# Nanobody substitutions against a probable GTP pyrophosphokinase

The target is a probable GTP pyrophosphokinase from Rhodobacterales, or possibly one domain of it: MGQIGKAFELALAAHAGQSDRAGAPYIGHVARVAASIPDGPDAETAQVVALLHDVVEDTDVTLETIEREFGPGIAATVDALTHREDEPPEDYHARIKADPLAITVKCADLEDNSDPARLAVLPDVTRKRLEQKYAATRAALEE

The starting binder is a 113-residue nanobody (VHH): DVQLVESGGGLVQPGGSLRLSCAASESTISDYIMAWYRQGPGEQRELVAVILDDGSTIYADSVKGRFTISRDNAKNMVYLLMSNLRPEDTAVYYCNRLAGGPWGQGTQVTVSS

The two are predicted to dock like this:
Amino acid sequence: MGQIGKAFELALAAHAGQSDRAGAPYIGHVARVAASIPDGPDAETAQVVALLHDVVEDTDVTLETIEREFGPGIAATVDALTHREDEPPEDYHARIKADPLAITVKCADLEDNSDPARLAVLPDVTRKRLEQKYAATRAALEE
Amino acid sequence: DVQLVESGGGLVQPGGSLRLSCAASESTISDYIMAWYRQGPGEQRELVAVILDDGSTIYADSVKGRFTISRDNAKNMVYLLMSNLRPEDTAVYYCNRLAGGPWGQGTQVTVSS
């Protein structure tokens, strides 16, 4: 099984029963992020990371499992995308900026999260808070 | 309780083309992420292509540039257009929802000279 297929199956199992903020299955967000990765020499690896980018943060999947199944490079990029408990936002953004592949995936992640159609179904208070958060994150990554 | 029936497989020479069809019944599939899988002799079933409810697509590396997944929500259909077929594409092909239910019978594709 190719790495993209393996990552999809792992993400499907790990995110089973999880929903996004609008109540849709969480795997949909993960799949859209992977689908939006630009073509290029690193596109396949970026798509694998995109499929895995929330499994450590939001599920019981460990970085050790990612390293074993996909190798240390992919595991390191997933680690860079995994926000740690009590980590200041500036430290988290610095880890992403140190890894060009993490930047690519995080930008795709932000684009999916910022989709006006997906934000429009949220309560106004939540929508405005998220819009401000995503704009701040985008600005931080562009520095 | 979505029922899916795969069709369009057959014997084809290397370099040839086939179009697989997946007909859904009992339930509408327009809101689902749909996928094609395949299982070669002695192999595990593997993901080939994904189509999201918004029409965005993702492909396994082994088929990128050669296969095209598409959907027709009005007809409740998903398709896989396979071009430039190779012997290693020989498999039973299955359609399913990405977070899937029961598997259908599949459709056999055989690429042989």

The site is mostly helical. Target F8 is contacted by binder L47, V50, I58 and L98, the last of which also touches target L12. Binder L52 and I58 in CDR2 together cover target A31, R32 and A35. In the framework, Y37 and K64 hydrogen-bond to target E9 and Q47, respectively, while D61 lies near the like-charged target E44.

All structures and binding effects here are computed predictions, with no experimental measurement behind them. Residues are numbered sequentially along each chain, without an antibody numbering scheme. Each candidate is made from, and compared with, the baseline, meaning the best design so far.

## I33->V

With I33->V in CDR1, predicted affinity falls. The isoleucine only grazes target G28, yet the valine variant cannot be placed reliably on the target. So faint a contact does not explain the loss, and the baseline stands.

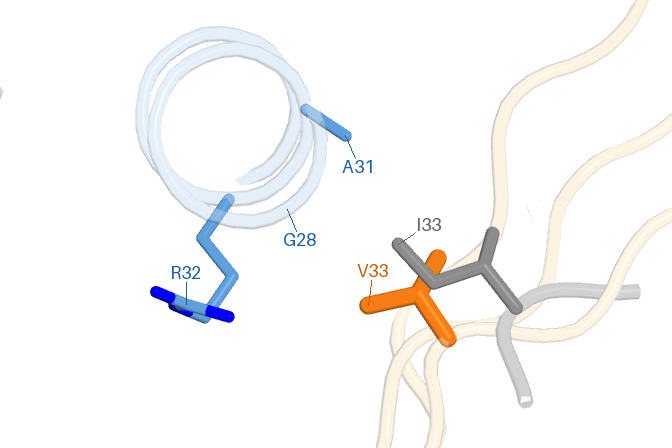
I33->V near target G28, A31 and R32, with the old side chain in gray, the new one in orange and target residues in blue. In every panel, a dashed line is a polar contact in that particular model; the text counts only contacts that most of the models share.

## D54->E

The CDR2 substitution D54->E leaves predicted affinity essentially unchanged. Both acids merely brush target R32, so the extra methylene finds no new interaction. The baseline keeps D54.

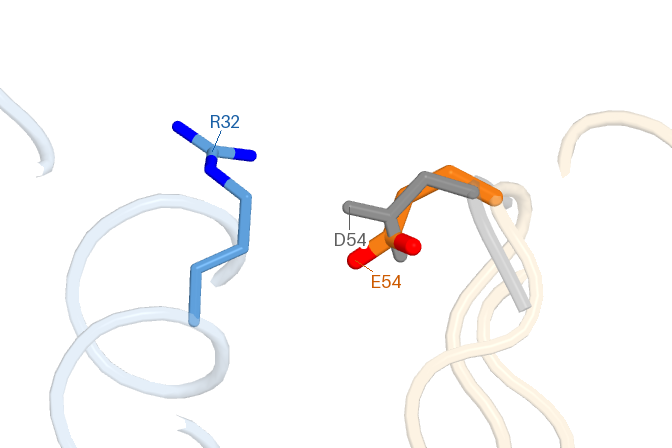
D54->E beside target R32.

## L52->A

L52->A weakens the modelled interaction. The leucine rests against target A31 and R32, whereas the alanine variant has no dependable docked position. A methyl group probably covers too little of this patch, and the substitution is dropped.

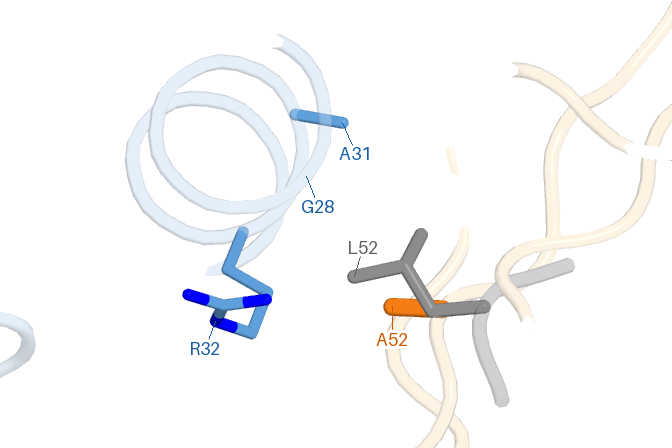
L52->A with target G28, A31 and R32.

## Y59->T and L98->Y

Predicted affinity falls when Y59->T in CDR2 is combined with L98->Y in CDR3. Binder Y59 scarcely reaches target I4, while L98 sits on target F8 and L12. The variant's placement is uncertain. A tyrosine ring may crowd that hydrophobic patch, but either substitution could be responsible, and neither is kept.

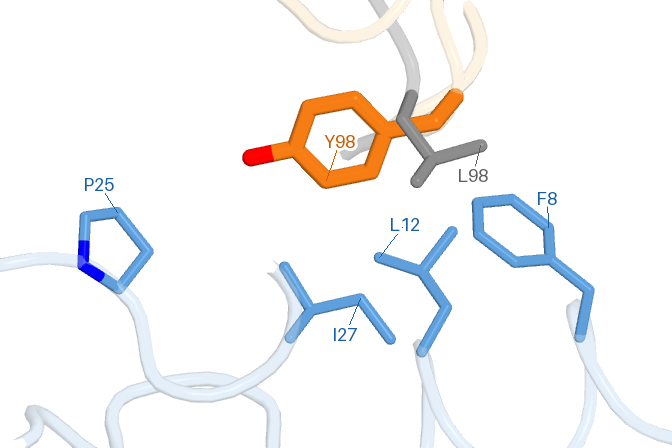
L98->Y among target F8, L12, P25 and I27.

## L52->T and L98->V

L52->T with L98->V strengthens the modelled interaction. Binder T52 preserves the contacts with target A31 and R32, and V98 holds target F8 and L12 while adding I27. Elsewhere, binder D54 settles against target R32 and binder I58 leaves target F8. Compact, beta-branched side chains may fit these surfaces more closely, although their separate contributions are unknown. This candidate becomes the baseline.

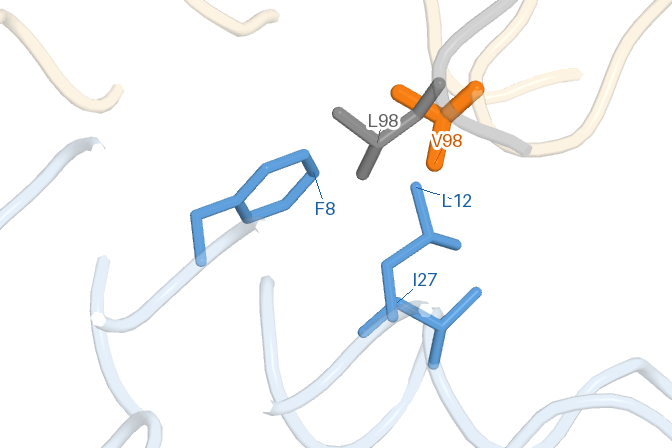
L98->V with target F8, L12 and I27.

## I33->L and D54->E

Together, I33->L and D54->E make no appreciable difference to predicted affinity. Binder I33 now lies against target I27 and G28, and leucine does the same. Binder E54 stays on target R32 and forms a salt bridge with target R118, but also approaches the negative target D115. Attraction and repulsion may offset each other. The baseline is retained.

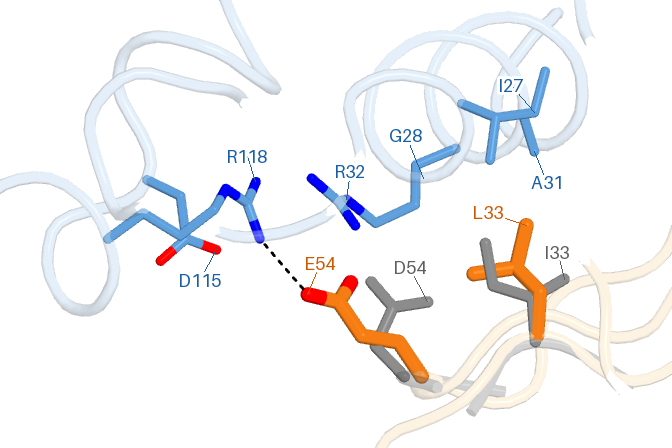
I33->L and D54->E with target I27, G28, R32, D115 and R118.

## S30->K and I33->L

The modelled interaction holds steady with S30->K and I33->L, both in CDR1. Neither serine nor lysine at binder position 30 makes a persistent target contact, and L33 again reproduces the packing on target I27 and G28. Neither substitution is carried forward.

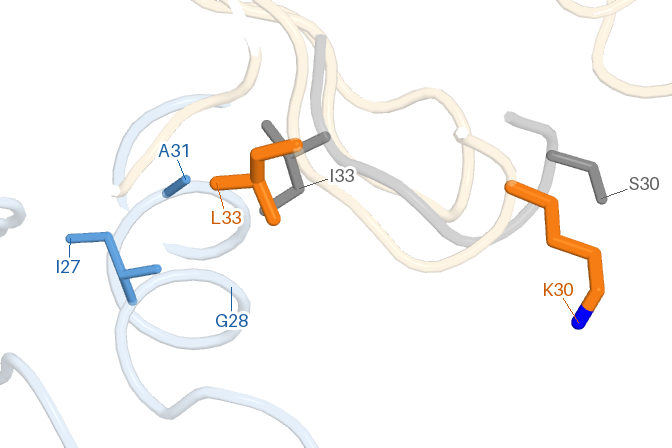
S30->K and I33->L, shown with target I27, G28 and A31.

## T52->K and I58->V

T52->K with I58->V lowers predicted affinity sharply. In the baseline, T52 meets target A31 and R32, and I58 covers target A31, A34 and A35. The variant has no trustworthy binding position. Lysine would bring positive charge toward the target arginine, and valine would offer less surface to the alanines. Either could contribute, and both are discarded.

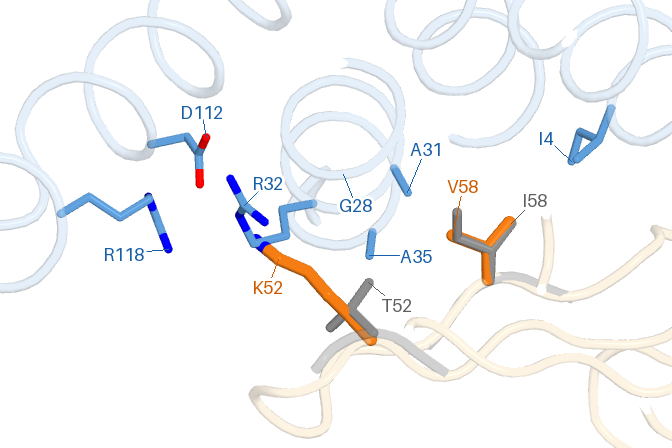
T52->K and I58->V laid onto the earlier design's pose, with target A31, R32 and A35.

## I33->F and Y59->T

The modelled interaction gets weaker with I33->F and Y59->T. Binder F33 retains target G28 but loses I27, while position 59 remains barely in reach of target I4. Binder T52 also loses target A31, and D54 no longer packs against target R32. The ring may displace neighbouring CDR2 residues, though Y59->T could share the blame. The baseline stays.

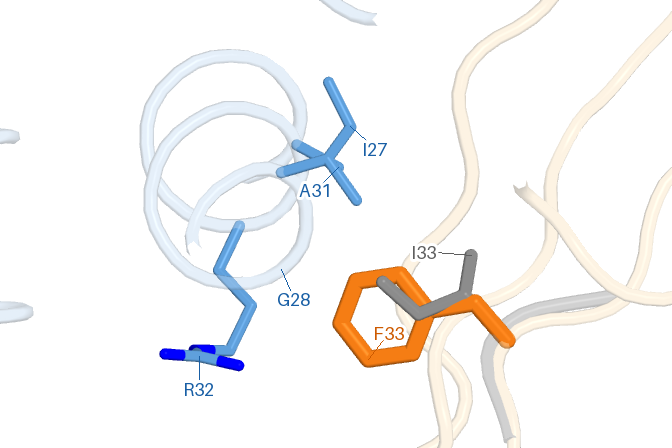
I33->F with target I27, G28, A31 and R32.

## D54->S and A99->Y

Predicted affinity declines on pairing D54->S with A99->Y in CDR3. Binder A99 hardly touches target L12, whereas tyrosine spreads over target L12, P25 and I27. Meanwhile, serine removes the negative charge beside target R32 and only skims that residue. This loss may outweigh the added packing, or the ring itself may fit poorly. The pair is set aside.

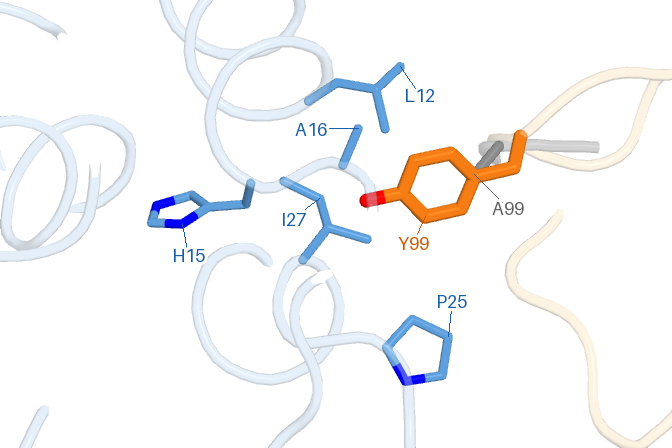
A99->Y with target L12, P25 and I27.

## D53->W and S56->T

With D53->W and S56->T in CDR2, predicted affinity rises. Binder D53 forms a salt bridge with target R32, which tryptophan exchanges for packing on target P25, I27 and G28. Glycine's lack of a side chain plausibly lets the broad ring lie close. Binder S56 just grazes target A35, whereas T56 rests on target A31 and R32.

The binder also shifts: I33 and I58 gain target F8, L47 loses it, and T52 leaves target A31 and R32. The benefit may therefore come from either side chain or from the rearrangement. Both substitutions enter the baseline.

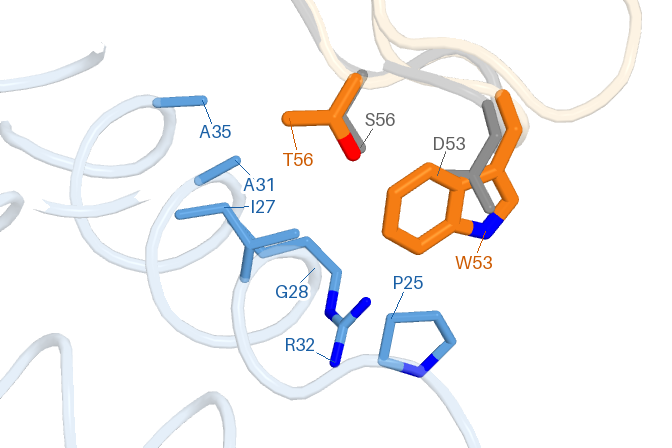
D53->W and S56->T with target P25, I27, G28, A31 and R32, the old binder laid onto the new pose.

## D54->E and A99->L

D54->E with A99->L makes the modelled interaction much stronger. In the shifted baseline, binder D54 has a salt bridge to target R32, and glutamate preserves it. Binder A99 contacts only target E9, while leucine extends over target E9, L12 and A13. Burying this stretch of helix is an attractive explanation, since D54->E alone was neutral earlier. That comparison predates the shift, however, so glutamate may contribute too. The pair is carried forward.

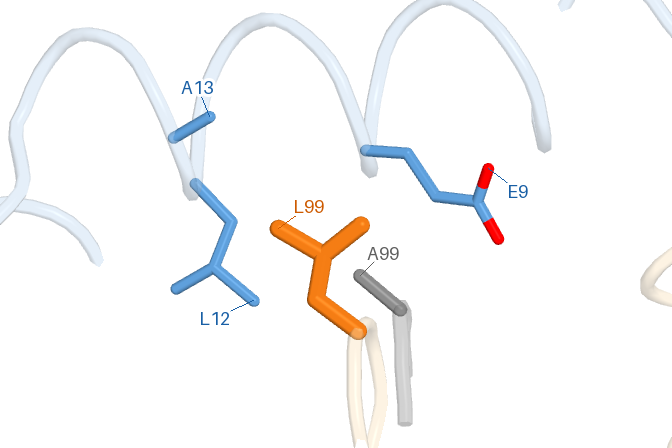
A99->L with target E9, L12 and A13.

## Y59->K

Predicted affinity rises with Y59->K. Tyrosine and lysine alike make only glancing contact with target I4, so the contacts do not account for the gain. K59 joins the baseline.

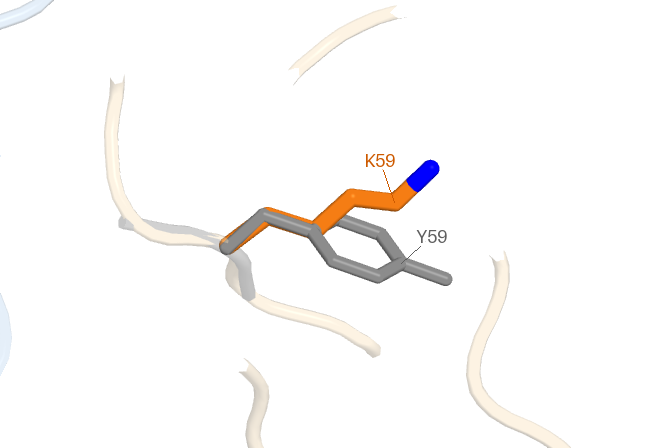
Y59->K, with no target residue close enough to be drawn.

## V98->I and L99->D

Combining V98->I and L99->D causes a large fall in predicted affinity. Isoleucine keeps the contacts with target F8 and L12, but aspartate gives up the leucine's hold on target E9, L12 and A13. Binder Y37 loses its hydrogen bond to target E9, although I58 gains target A35. An acid probably suits neither the nonpolar patch nor the negative target E9. The baseline is unchanged.

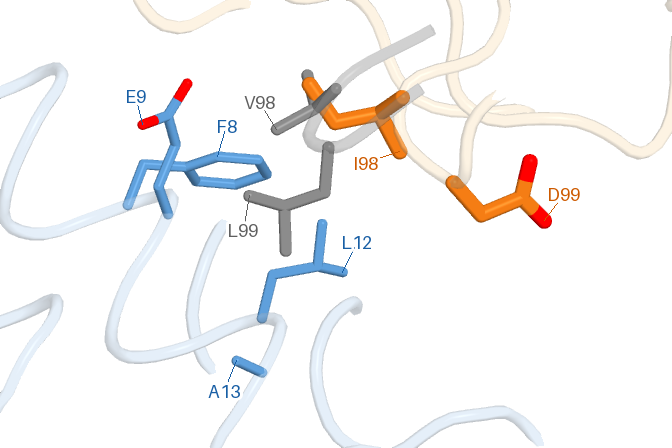
V98->I and L99->D with target F8, E9, L12 and A13.

## T56->A and L99->D

The modelled interaction is far weaker with T56->A and L99->D. Binder A56 keeps target R32 but loses A31, and D99 again has no stable contact. Binder Y37 loses its bond to target E9, I33 leaves target F8, and L47 moves from target G5 to F8. Large losses in both candidates carrying L99->D implicate the aspartate, although it is not tested alone. Neither substitution is kept.

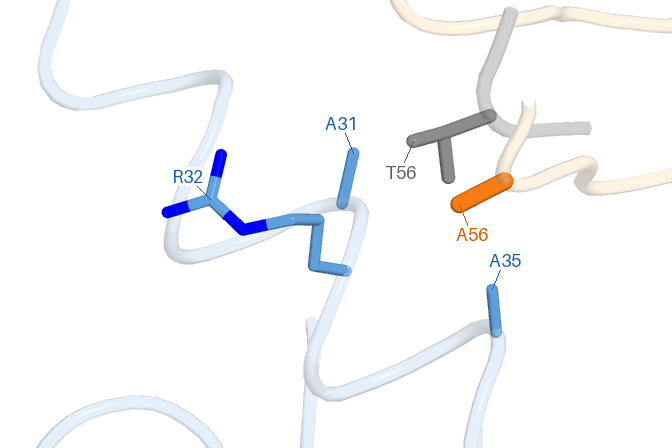
T56->A with target A31, R32 and A35.

## W53->N and L99->Y

Predicted affinity drops steeply with W53->N and L99->Y. Asparagine loses the tryptophan's packing on target P25, I27 and G28. Binder Y99 hydrogen-bonds to the backbone of target L12 and contacts target L12, A16 and I27, but leaves E9 and A13. Binder D61 gains a backbone hydrogen bond with target Q3, while the links from binder Y37 to target E9 and from binder I33 to target F8 disappear. The new bonds apparently cannot repay what is lost, and the baseline remains.

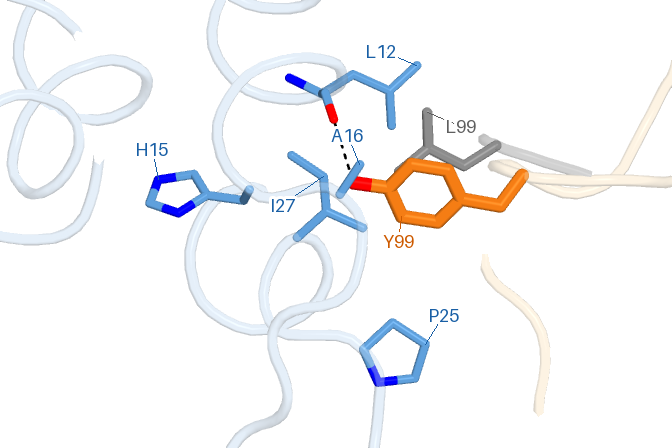
L99->Y with target L12, A16 and I27, the old binder laid onto the new pose.

## E54->D and T56->R

E54->D with T56->R greatly weakens the modelled interaction. The shorter acid loses the salt bridge to target R32. Binder R56 gains a hydrogen bond to target S36 and a salt bridge to target D112, but leaves target A31 and sits against the like-charged R32. Binder W53, I33 and Y37 also lose target P25, F8 and E9, respectively. Because aspartate formed the R32 bridge in an earlier baseline, the arginine is the likelier source of disruption. Both substitutions are dropped.

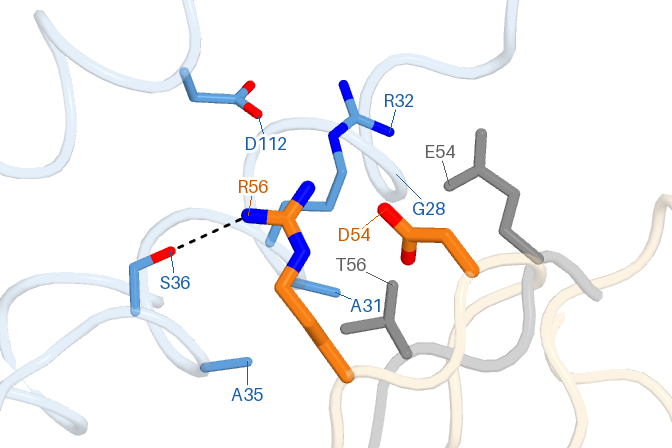
E54->D and T56->R with target A31, R32, S36 and D112.

## What the predictions favor

The best design carries L52->T, D53->W, D54->E, S56->T, Y59->K, L98->V and A99->L. Its interface is confidently modelled, and its predicted affinity is far above that of the starting nanobody.

Final sequence: DVQLVESGGGLVQPGGSLRLSCAASESTISDYIMAWYRQGPGEQRELVAVITWEGTTIKADSVKGRFTISRDNAKNMVYLLMSNLRPEDTAVYYCNRVLGGPWGQGTQVTVSS

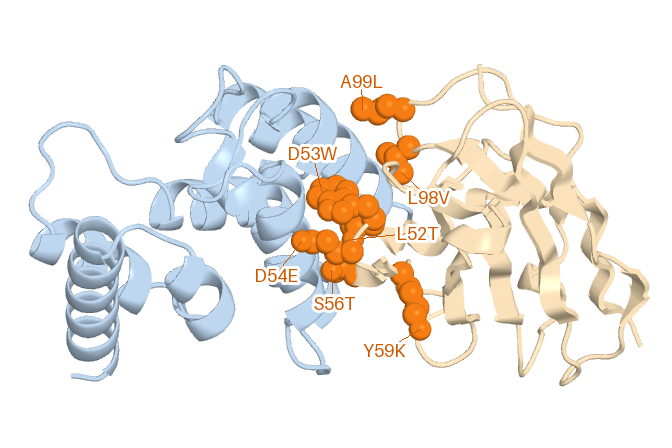
The final complex, with the target in pale blue, the binder in pale orange and side chains that differ from the start as orange spheres.

The predictions favor close nonpolar coverage of target F8 and L12. Binder I33, V50, I58 and V98 surround F8, and the aliphatic L99 covers target E9, L12 and A13. Target P25, I27 and G28 take a broad aromatic side chain at binder position 53. Around target A31 and R32, the favored combination is a compact threonine at binder position 56 and an acid at 54, with glutamate in the best design. Framework Y37 and K64 supply hydrogen bonds to target E9 and Q47, and binder K59 is favored for reasons the contacts leave open.

The predictions disfavor shortening binder I33 to valine or, in the starting pose, L52 to alanine. With less certainty, because they occur only in pairs, they also argue against aspartate at binder position 99, tyrosine at 98 or 99, phenylalanine at 33, a small polar replacement for W53, and positive side chains at 52 or 56 near target R32. New peripheral hydrogen bonds and salt bridges bring no predicted gain in candidates that also give up central packing.